The target was the UPAR/Ly6 domain of human Ly6/PLAUR domain-containing protein 5.

Target sequence: CYACIGVHQDDCAIGRSRRVQCHQDQTACFQGNGRMTVGNFSVPVYIRTCHRPSCTTEGTTSPWTAIDLQGSCCEGYLCN

Starting minibinder: QLYKFESLSEAKEFLVMNYRALTQKPISLDSEFELIEFDDYYSLRYYWTDDETGEDYTLEVFYNKDGILFKVRLQ

Co-folded model of the target and the binder:
Amino acid sequence: CYACIGVHQDDCAIGRSRRVQCHQDQTACFQGNGRMTVGNFSVPVYIRTCHRPSCTTEGTTSPWTAIDLQGSCCEGYLCN
Amino acid sequence: QLYKFESLSEAKEFLVMNYRALTQKPISLDSEFELIEFDDYYSLRYYWTDDETGEDYTLEVFYNKDGILFKVRLQ
């Protein structure tokens, strides 16, 4: 998979993304974006990473932190 | 828009949330984060190695002396 995280859209361009080997249970690649809330502010986040095949995004239960990711999984080396 | 941390604790929480997004795993706020002070900004870092693949990672959160976030990076 490609792997990256950033607060600007171009931080996760393929030329800026690292190629990584995934854990055995991470058979999919994920690409997505969303917002991360910390205290009283909310920031965009852009991500490519290894992922479980279920491709479910996890929200936070913290009253002062939250993340809401949208995206998709794919199968295949560097498919994200 | 300006994204300002009000405390080191908020910066750590933000790092933990980025870690969860990248790995689908939690870490404690008591983890060994490294805070590095530069002349004009701070870098809050968390280093780990995937024990199965041997891949080394550093997640970095950058904010200026006023607490304003300007970069997040995975290395």
């Amino acid at each position: 998979c490609y792997a990256c995280i950033g607060v600007h859209q171009d931080d996760c361009a393929i030329g800026r993304s690292r190629r990584v080997q995934c854990h055995q249970d991470q058979t999919a690649c994920f690409q997505g974006n969303g917002r991360m809330t910390v205290g009283n502010f909310s920031v965009p986040v852009y991500i490519r990473t290894c992922h479980r095949p279920s491709c479910t995004t996890e929200g936070t239960t913290s009253p002062w932190t939250a993340i809401d990711l949208q995206g998709s999984c794919c199968e295949g080396y560097l498919c994200n | 828009q300006l994204y300002k941390f009000e405390s080191l604790s908020e910066a750590k929480e933000f790092l933990v949330m980025n870690y969860r997004a990248l790995t689908q795993k939690p870490i404690s706020l008591d983890s060994e984060f490294e805070l590095i002070e530069f002349d004009d900004y701070y870098s809050l870092r968390y280093y780990w190695t995937d024990d199965e693949t041997g891949e080394d990672y550093t997640l970095e959160v950058f904010y200026n002396k006023d607490g304003i976030l300007f970069k997040v990076r995975l290395q």

All structures and effects described here were computed, and none was measured by experiment.

The first mutant was Q1D/E52N/E55H. Binder Gln1 had grazed target Arg35, Glu52 had hydrogen-bonded to target His23 and the Gln24 backbone, and Glu55 had formed a salt bridge with target Arg18 while contacting Val20 and Gln21. The predicted effect was probably negative, so the starting design remained the baseline. Asp1 made no lasting contact, Asn52 only rested against target His23, and His55 merely brushed Arg18. Losing several polar contacts together may have been costly.

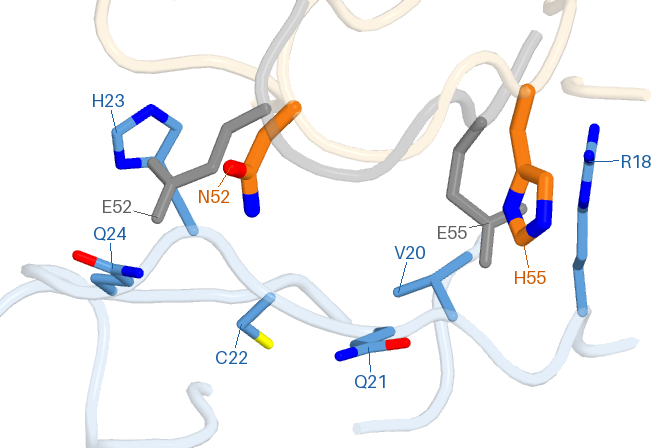
E52N and E55H near target Arg18, His23 and Gln24, with old side chains gray, new ones orange and target residues blue. These views use one predicted model apiece and draw its polar contacts as dashes; the description keeps to bonds found in a majority of the models.

D50I/E55H paired the same histidine with a change at binder Asp50, which had hydrogen-bonded to target His23 from strand 2. The modelled interaction got far weaker. Ile50 lost touch with the target, and His55 lay against target Val20 and Gln21 without a salt bridge. Histidine may fit poorly here, though its share could not be separated from the isoleucine's.

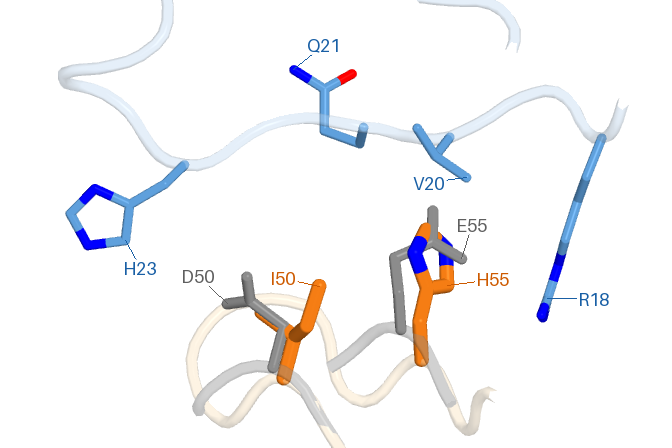
D50I and E55H beside target Arg18, Val20, Gln21 and His23.

In E10F/E55D/V72I, binder Glu55 changed along with Glu10, which had touched target Val38 from helix 1, and Val72, which had met target Val7 from strand 4. The predicted effect was neutral. Phe10 kept its neighbor, Ile72 added target Gly6, and the shorter Asp55 hardly reached Arg18, suggesting that the salt bridge was dispensable.

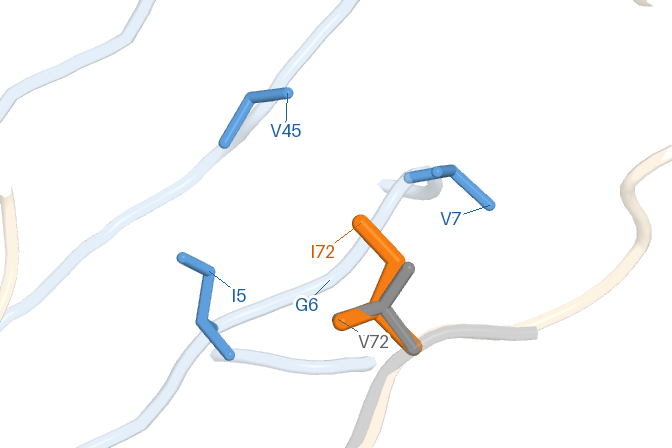
V72I with target Ile5, Gly6 and Val7.

Next came Q24H/L59M/F70T. Gln24, in a binder loop, had hydrogen-bonded to target Gln26 and the Cys50 backbone, while Leu59 had skimmed target Ile5, and Phe70 target Val7 and His8. The modelled interaction stayed much the same. His24 retained only the backbone bond, Met59 settled against target Ile5, and Thr70 grazed His8, so small gains and losses may have cancelled.

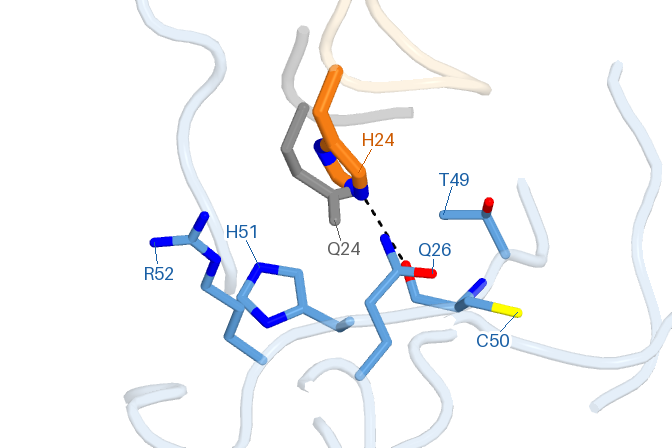
Q24H near target Gln26, Cys50 and His51.

T53W/E55Y put aromatics in place of binder Glu55 and Thr53, a loop residue lying against target Gln21. Little changed in the predicted strength. Trp53 added a hydrogen bond to the target's Cys22 backbone, and Tyr55 held on to Val20 and Gln21, perhaps offsetting the lost salt bridge.

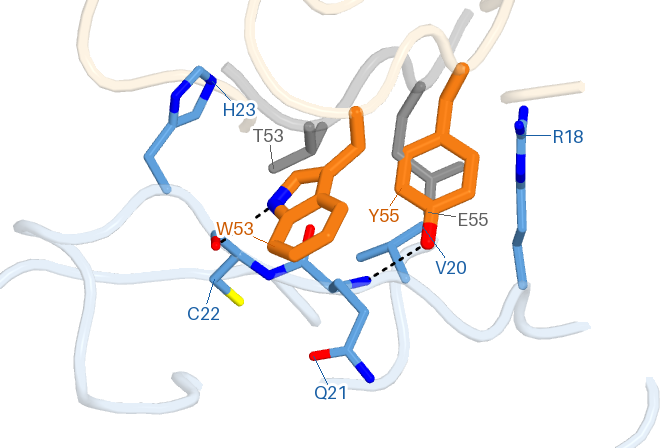
T53W and E55Y alongside target Val20, Gln21 and Cys22.

Y3F/D50Q/E52Y altered both binder partners of target His23, as well as Tyr3, which had lain along target Phe41 to Pro44. The predicted effect was negligible. Phe3 kept the same contacts, so the hydroxyl seemed unnecessary. Gln50 and Tyr52 found hydrogen bonds to the target backbone around Gln21, plausibly replacing those lost.

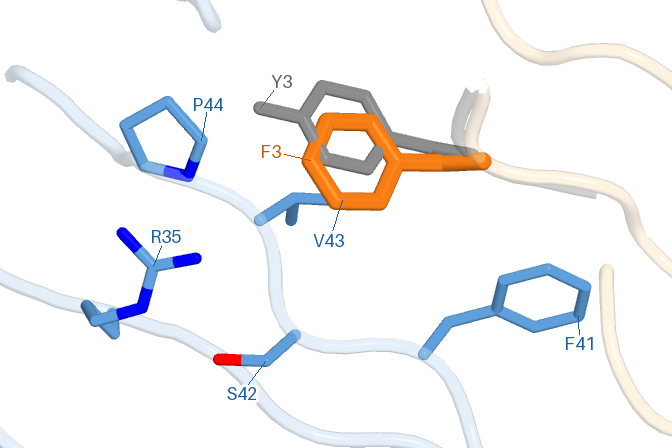
Y3F against target Phe41, Ser42, Val43 and Pro44.

R20L/D50S/Q75W replaced binder Asp50, the helical Arg20 that had paired with target Glu58, and Gln75, whose backbone had bonded to target Arg18. The modelled interaction held steady. Leu20 met target Ile67, Ser50 had no stable partner, and Trp75 preserved the backbone bond. Neither the Arg20 salt bridge nor the Asp50 hydrogen bond appeared essential.

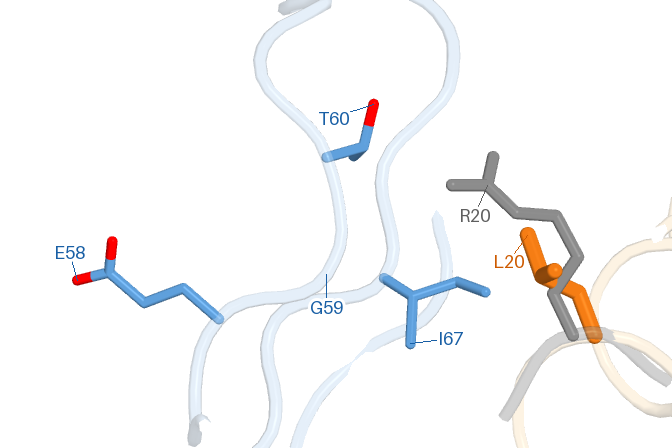
R20L near target Glu58 and Ile67.

Q24H/K25Y/F70S revisited binder Gln24 and Phe70 and included Lys25, which had only brushed target His23. The predicted effect was strongly negative, and the binder could no longer be placed reliably. Since His24 had been tolerated earlier, Tyr25, Ser70 or the combination was the likelier cause.

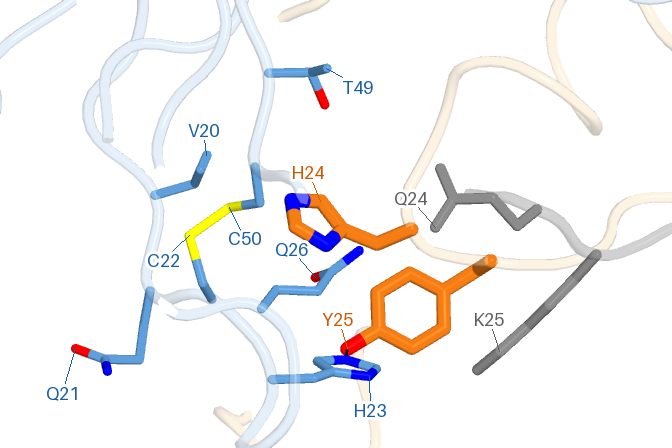
Q24H and K25Y near target His23, Gln26 and Cys50, with the old binder laid onto the new pose.

In L22S/K25N/E55D, binder Lys25 and Glu55 changed together with Leu22, which had nestled against target Ile5 and Ile47 while its backbone bonded to Thr49. The modelled interaction became much weaker, with no dependable binding geometry. A small polar serine would plausibly leave those isoleucines uncovered, although Asn25 may also have contributed.

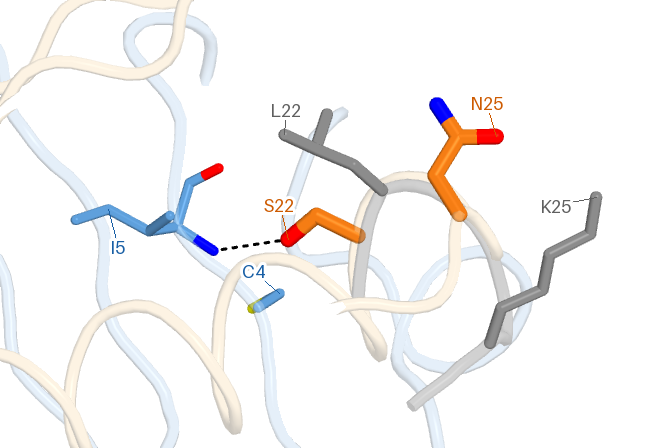
L22S and K25N with target Cys4 and Ile5, the old binder superimposed on the new pose.

E52L/Y57D replaced binder Glu52, beside target His23, and Tyr57, which had covered target Arg18 and Val20 from strand 3. There was no appreciable predicted effect. Leu52 still leaned on target His23, and Asp57 formed a salt bridge with Arg18 that may have compensated for the missing ring.

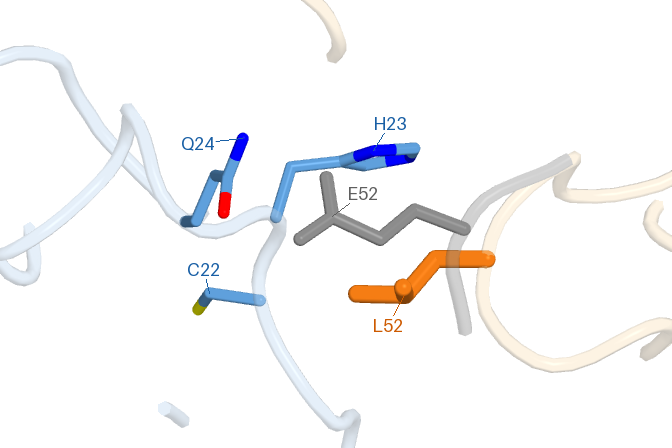
E52L beside target Cys22, His23 and Gln24.

M17L/L22F/Q24D changed binder Leu22, Gln24 and Met17, the last having contacted target Met36, Thr65 and Ile67. The predicted effect was large and negative. No trustworthy arrangement emerged, so contacts could not explain it. A rigid ring at 22, a branched chain at 17 or a charge at 24 could each have disturbed the fit.

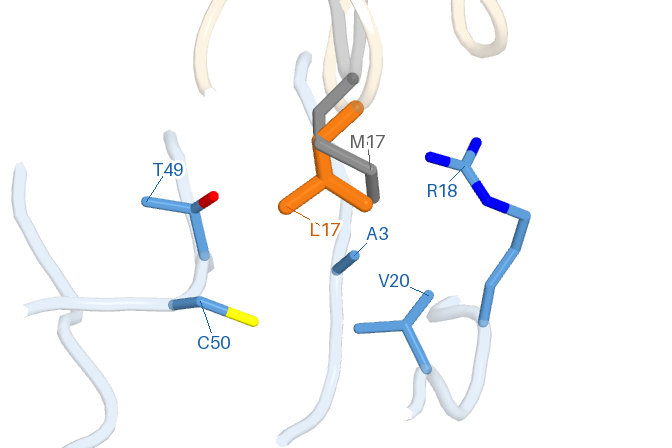
M17L with target Ala3, Arg18 and Val20, the old binder overlaid on the new pose.

R20F/T58V exchanged the binder's partner for target Glu58, along with its own Thr58, which had made no regular contact. The modelled interaction was about as strong as before. Phe20 lay against target Ser62, Pro63 and Ile67, while Val58 stayed unengaged. The new packing may have been balanced by binder Gln24 losing its hydrogen bonds.

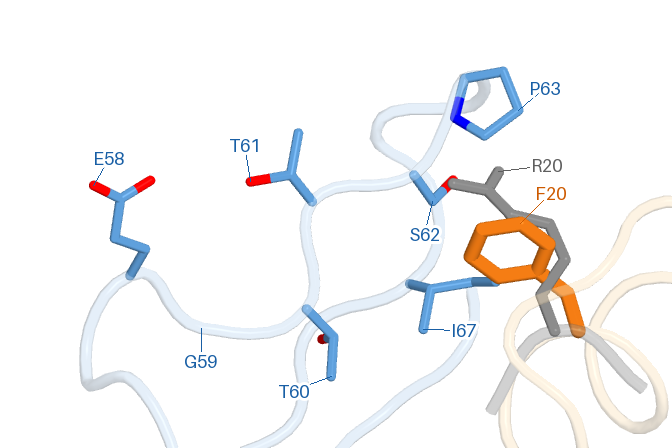
R20F among target Glu58, Ser62, Pro63 and Ile67.

F14M/N18S/R20Y fell entirely in binder helix 1, changing Arg20, Phe14, which had touched target Met36, Val38 and Val43, and Asn18, which had touched target Ile5 and Met36. The modelled interaction got stronger, and this mutant became the baseline. Met14 kept the same partners, Ser18 barely reached the target, and Tyr20 had no consistent contact, while binder Val72 gained target Ile5. Withdrawing a polar amide from a hydrophobic surface may have helped, but no substitution was tested alone.

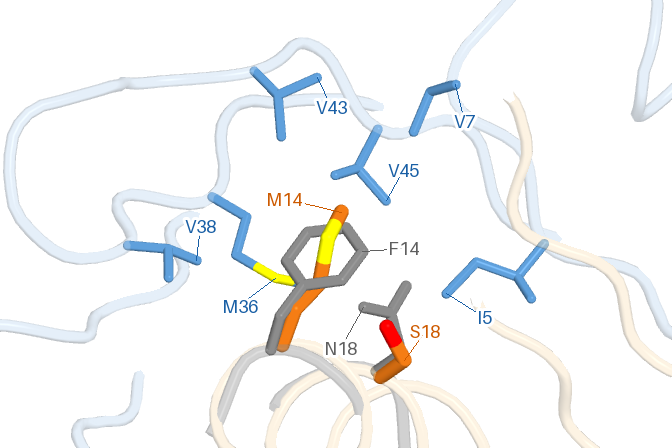
F14M and N18S facing target Ile5, Met36, Val38 and Val43.

On that background, M14F/K25E restored the ring against target Met36, Val38 and Val43 and reversed the charge near target His23. The predicted effect was roughly nil. Phe14 took over the methionine's contacts, and Glu25 made no steady ones. The preceding gain therefore probably owed more to Ser18 or Tyr20.

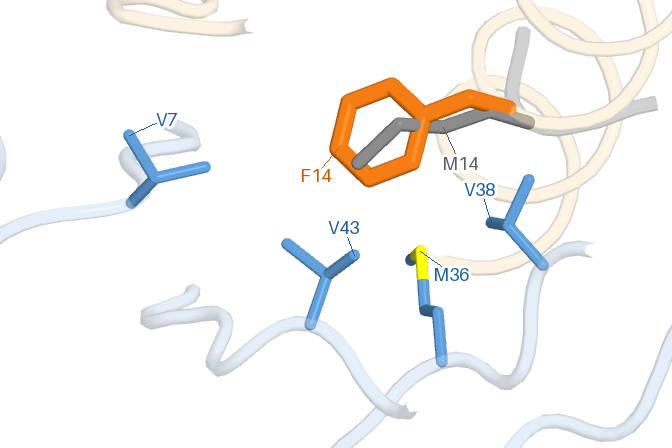
M14F with target Met36, Val38 and Val43.

L22M/E55A/Y57W changed the binder leucine on target Ile5 and Ile47, and both side chains over target Arg18 and Val20. The modelled interaction was essentially unchanged. Met22 spread over target Ala3, Cys4, Ile5 and Thr49 and kept its backbone bond, suggesting that a flexible hydrophobic chain suited this site. Trp57 added target Ala3, possibly making up for the scant contact of Ala55.

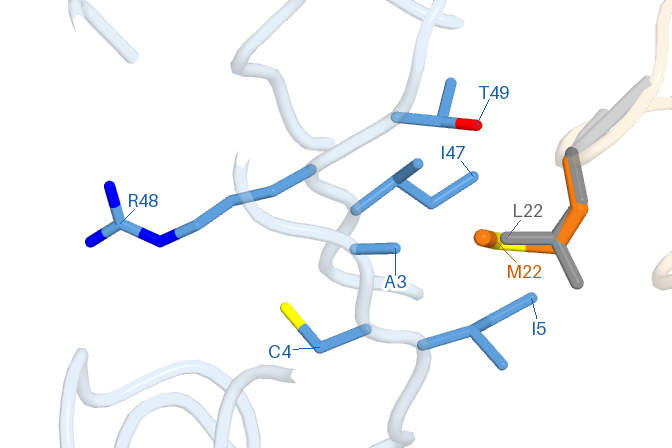
L22M near target Ala3, Ile5, Ile47 and Thr49.

Q24H/E55Q/V72L altered the binder residues contacting, respectively, target Gln26, Cys50 and His51; Arg18, Val20 and Gln21; and Ile5 and Val7. A slightly positive predicted effect made this the new baseline. His24 kept the bond to the target's Cys50 backbone, Gln55 held Val20 and Gln21 without the salt bridge, and Leu72 extended across Ile5, Gly6 and Val7. Fuller coverage of that target strand may have helped, though the three substitutions were not separated.

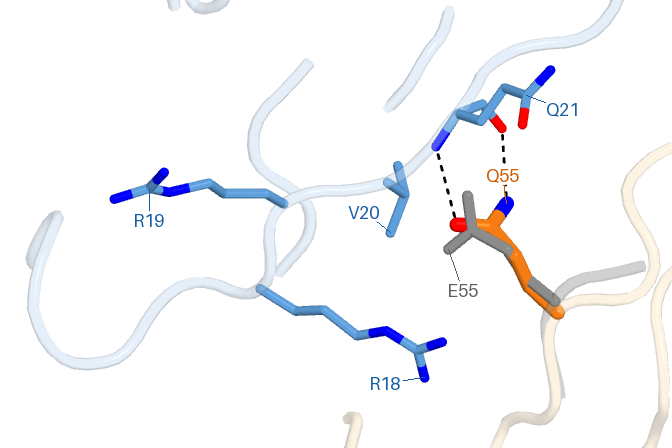
E55Q beside target Arg18, Val20 and Gln21.

V16Y/H24W/E52T replaced binder Val16, which had touched target Trp64, His24, bonded to target Cys50, and Glu52, against target His23 and Gln24. The modelled interaction weakened sharply, leaving the binder's placement uncertain. Bulky rings at 16 or 24 might have crowded the interface, but there were no reliable contacts to confirm it.

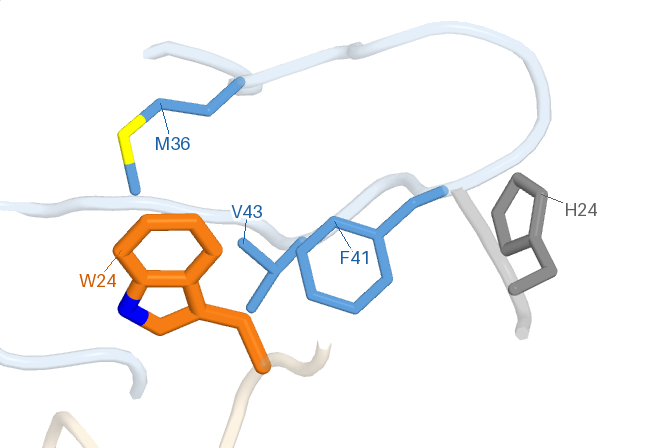
H24W with target Met36, Phe41 and Val43, the old binder laid onto the new pose.

A11V/Y57F changed binder Ala11, which had no persistent target contact, and Tyr57, over target Arg18 and Val20. The modelled interaction got slightly stronger, and both substitutions were kept. Val11 stayed off the target and Phe57 retained the same partners, while binder Met14 regained target Met36 and lost Val43. These contacts did not clearly explain the gain.

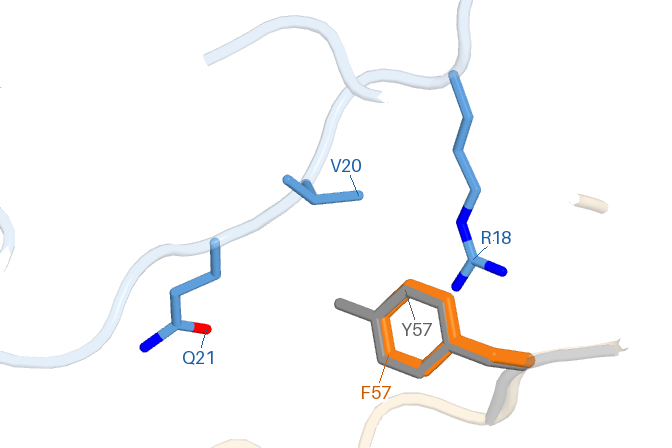
Y57F against target Arg18, Val20 and Gln21.

That mutant was the best overall, carrying A11V/F14M/N18S/R20Y/Q24H/E55Q/Y57F/V72L, with a confidently modelled interface and a predicted interaction far stronger than at the start.

Final sequence: QLYKFESLSEVKEMLVMSYYALTHKPISLDSEFELIEFDDYYSLRYYWTDDETGQDFTLEVFYNKDGILFKLRLQ

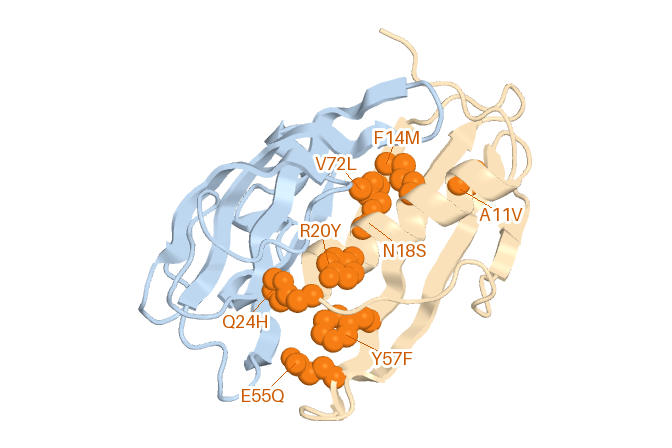
The final complex, with the target pale blue, the binder pale orange and side chains that differ from the start as orange spheres.

Overall, the predictions favored hydrophobic coverage of the target's strands. On the binder, that meant an aromatic at 3 for target Phe41 to Pro44, methionine or phenylalanine at 14 and methionine at 17 for Met36 and Val38, leucine or methionine at 22 for Ile5, phenylalanine at 57 for Arg18 and Val20, and leucine at 72 for Ile5 to Val7. A small serine at 18 was favored together with tyrosine at 20.

Polar contacts completed the preferred interface: binder histidine or glutamine at 24 for the target's Cys50 backbone, Asp50 and Glu52 for target His23, Gln55 for target Gln21, and bonds from the binder backbone to target Thr49 and Arg18. Neither original salt bridge appeared necessary. The predictions disfavored combinations containing serine or phenylalanine at binder position 22, aspartate or tryptophan at 24, tyrosine or asparagine at 25, isoleucine at 50 or histidine at 55, although none of these was tried alone.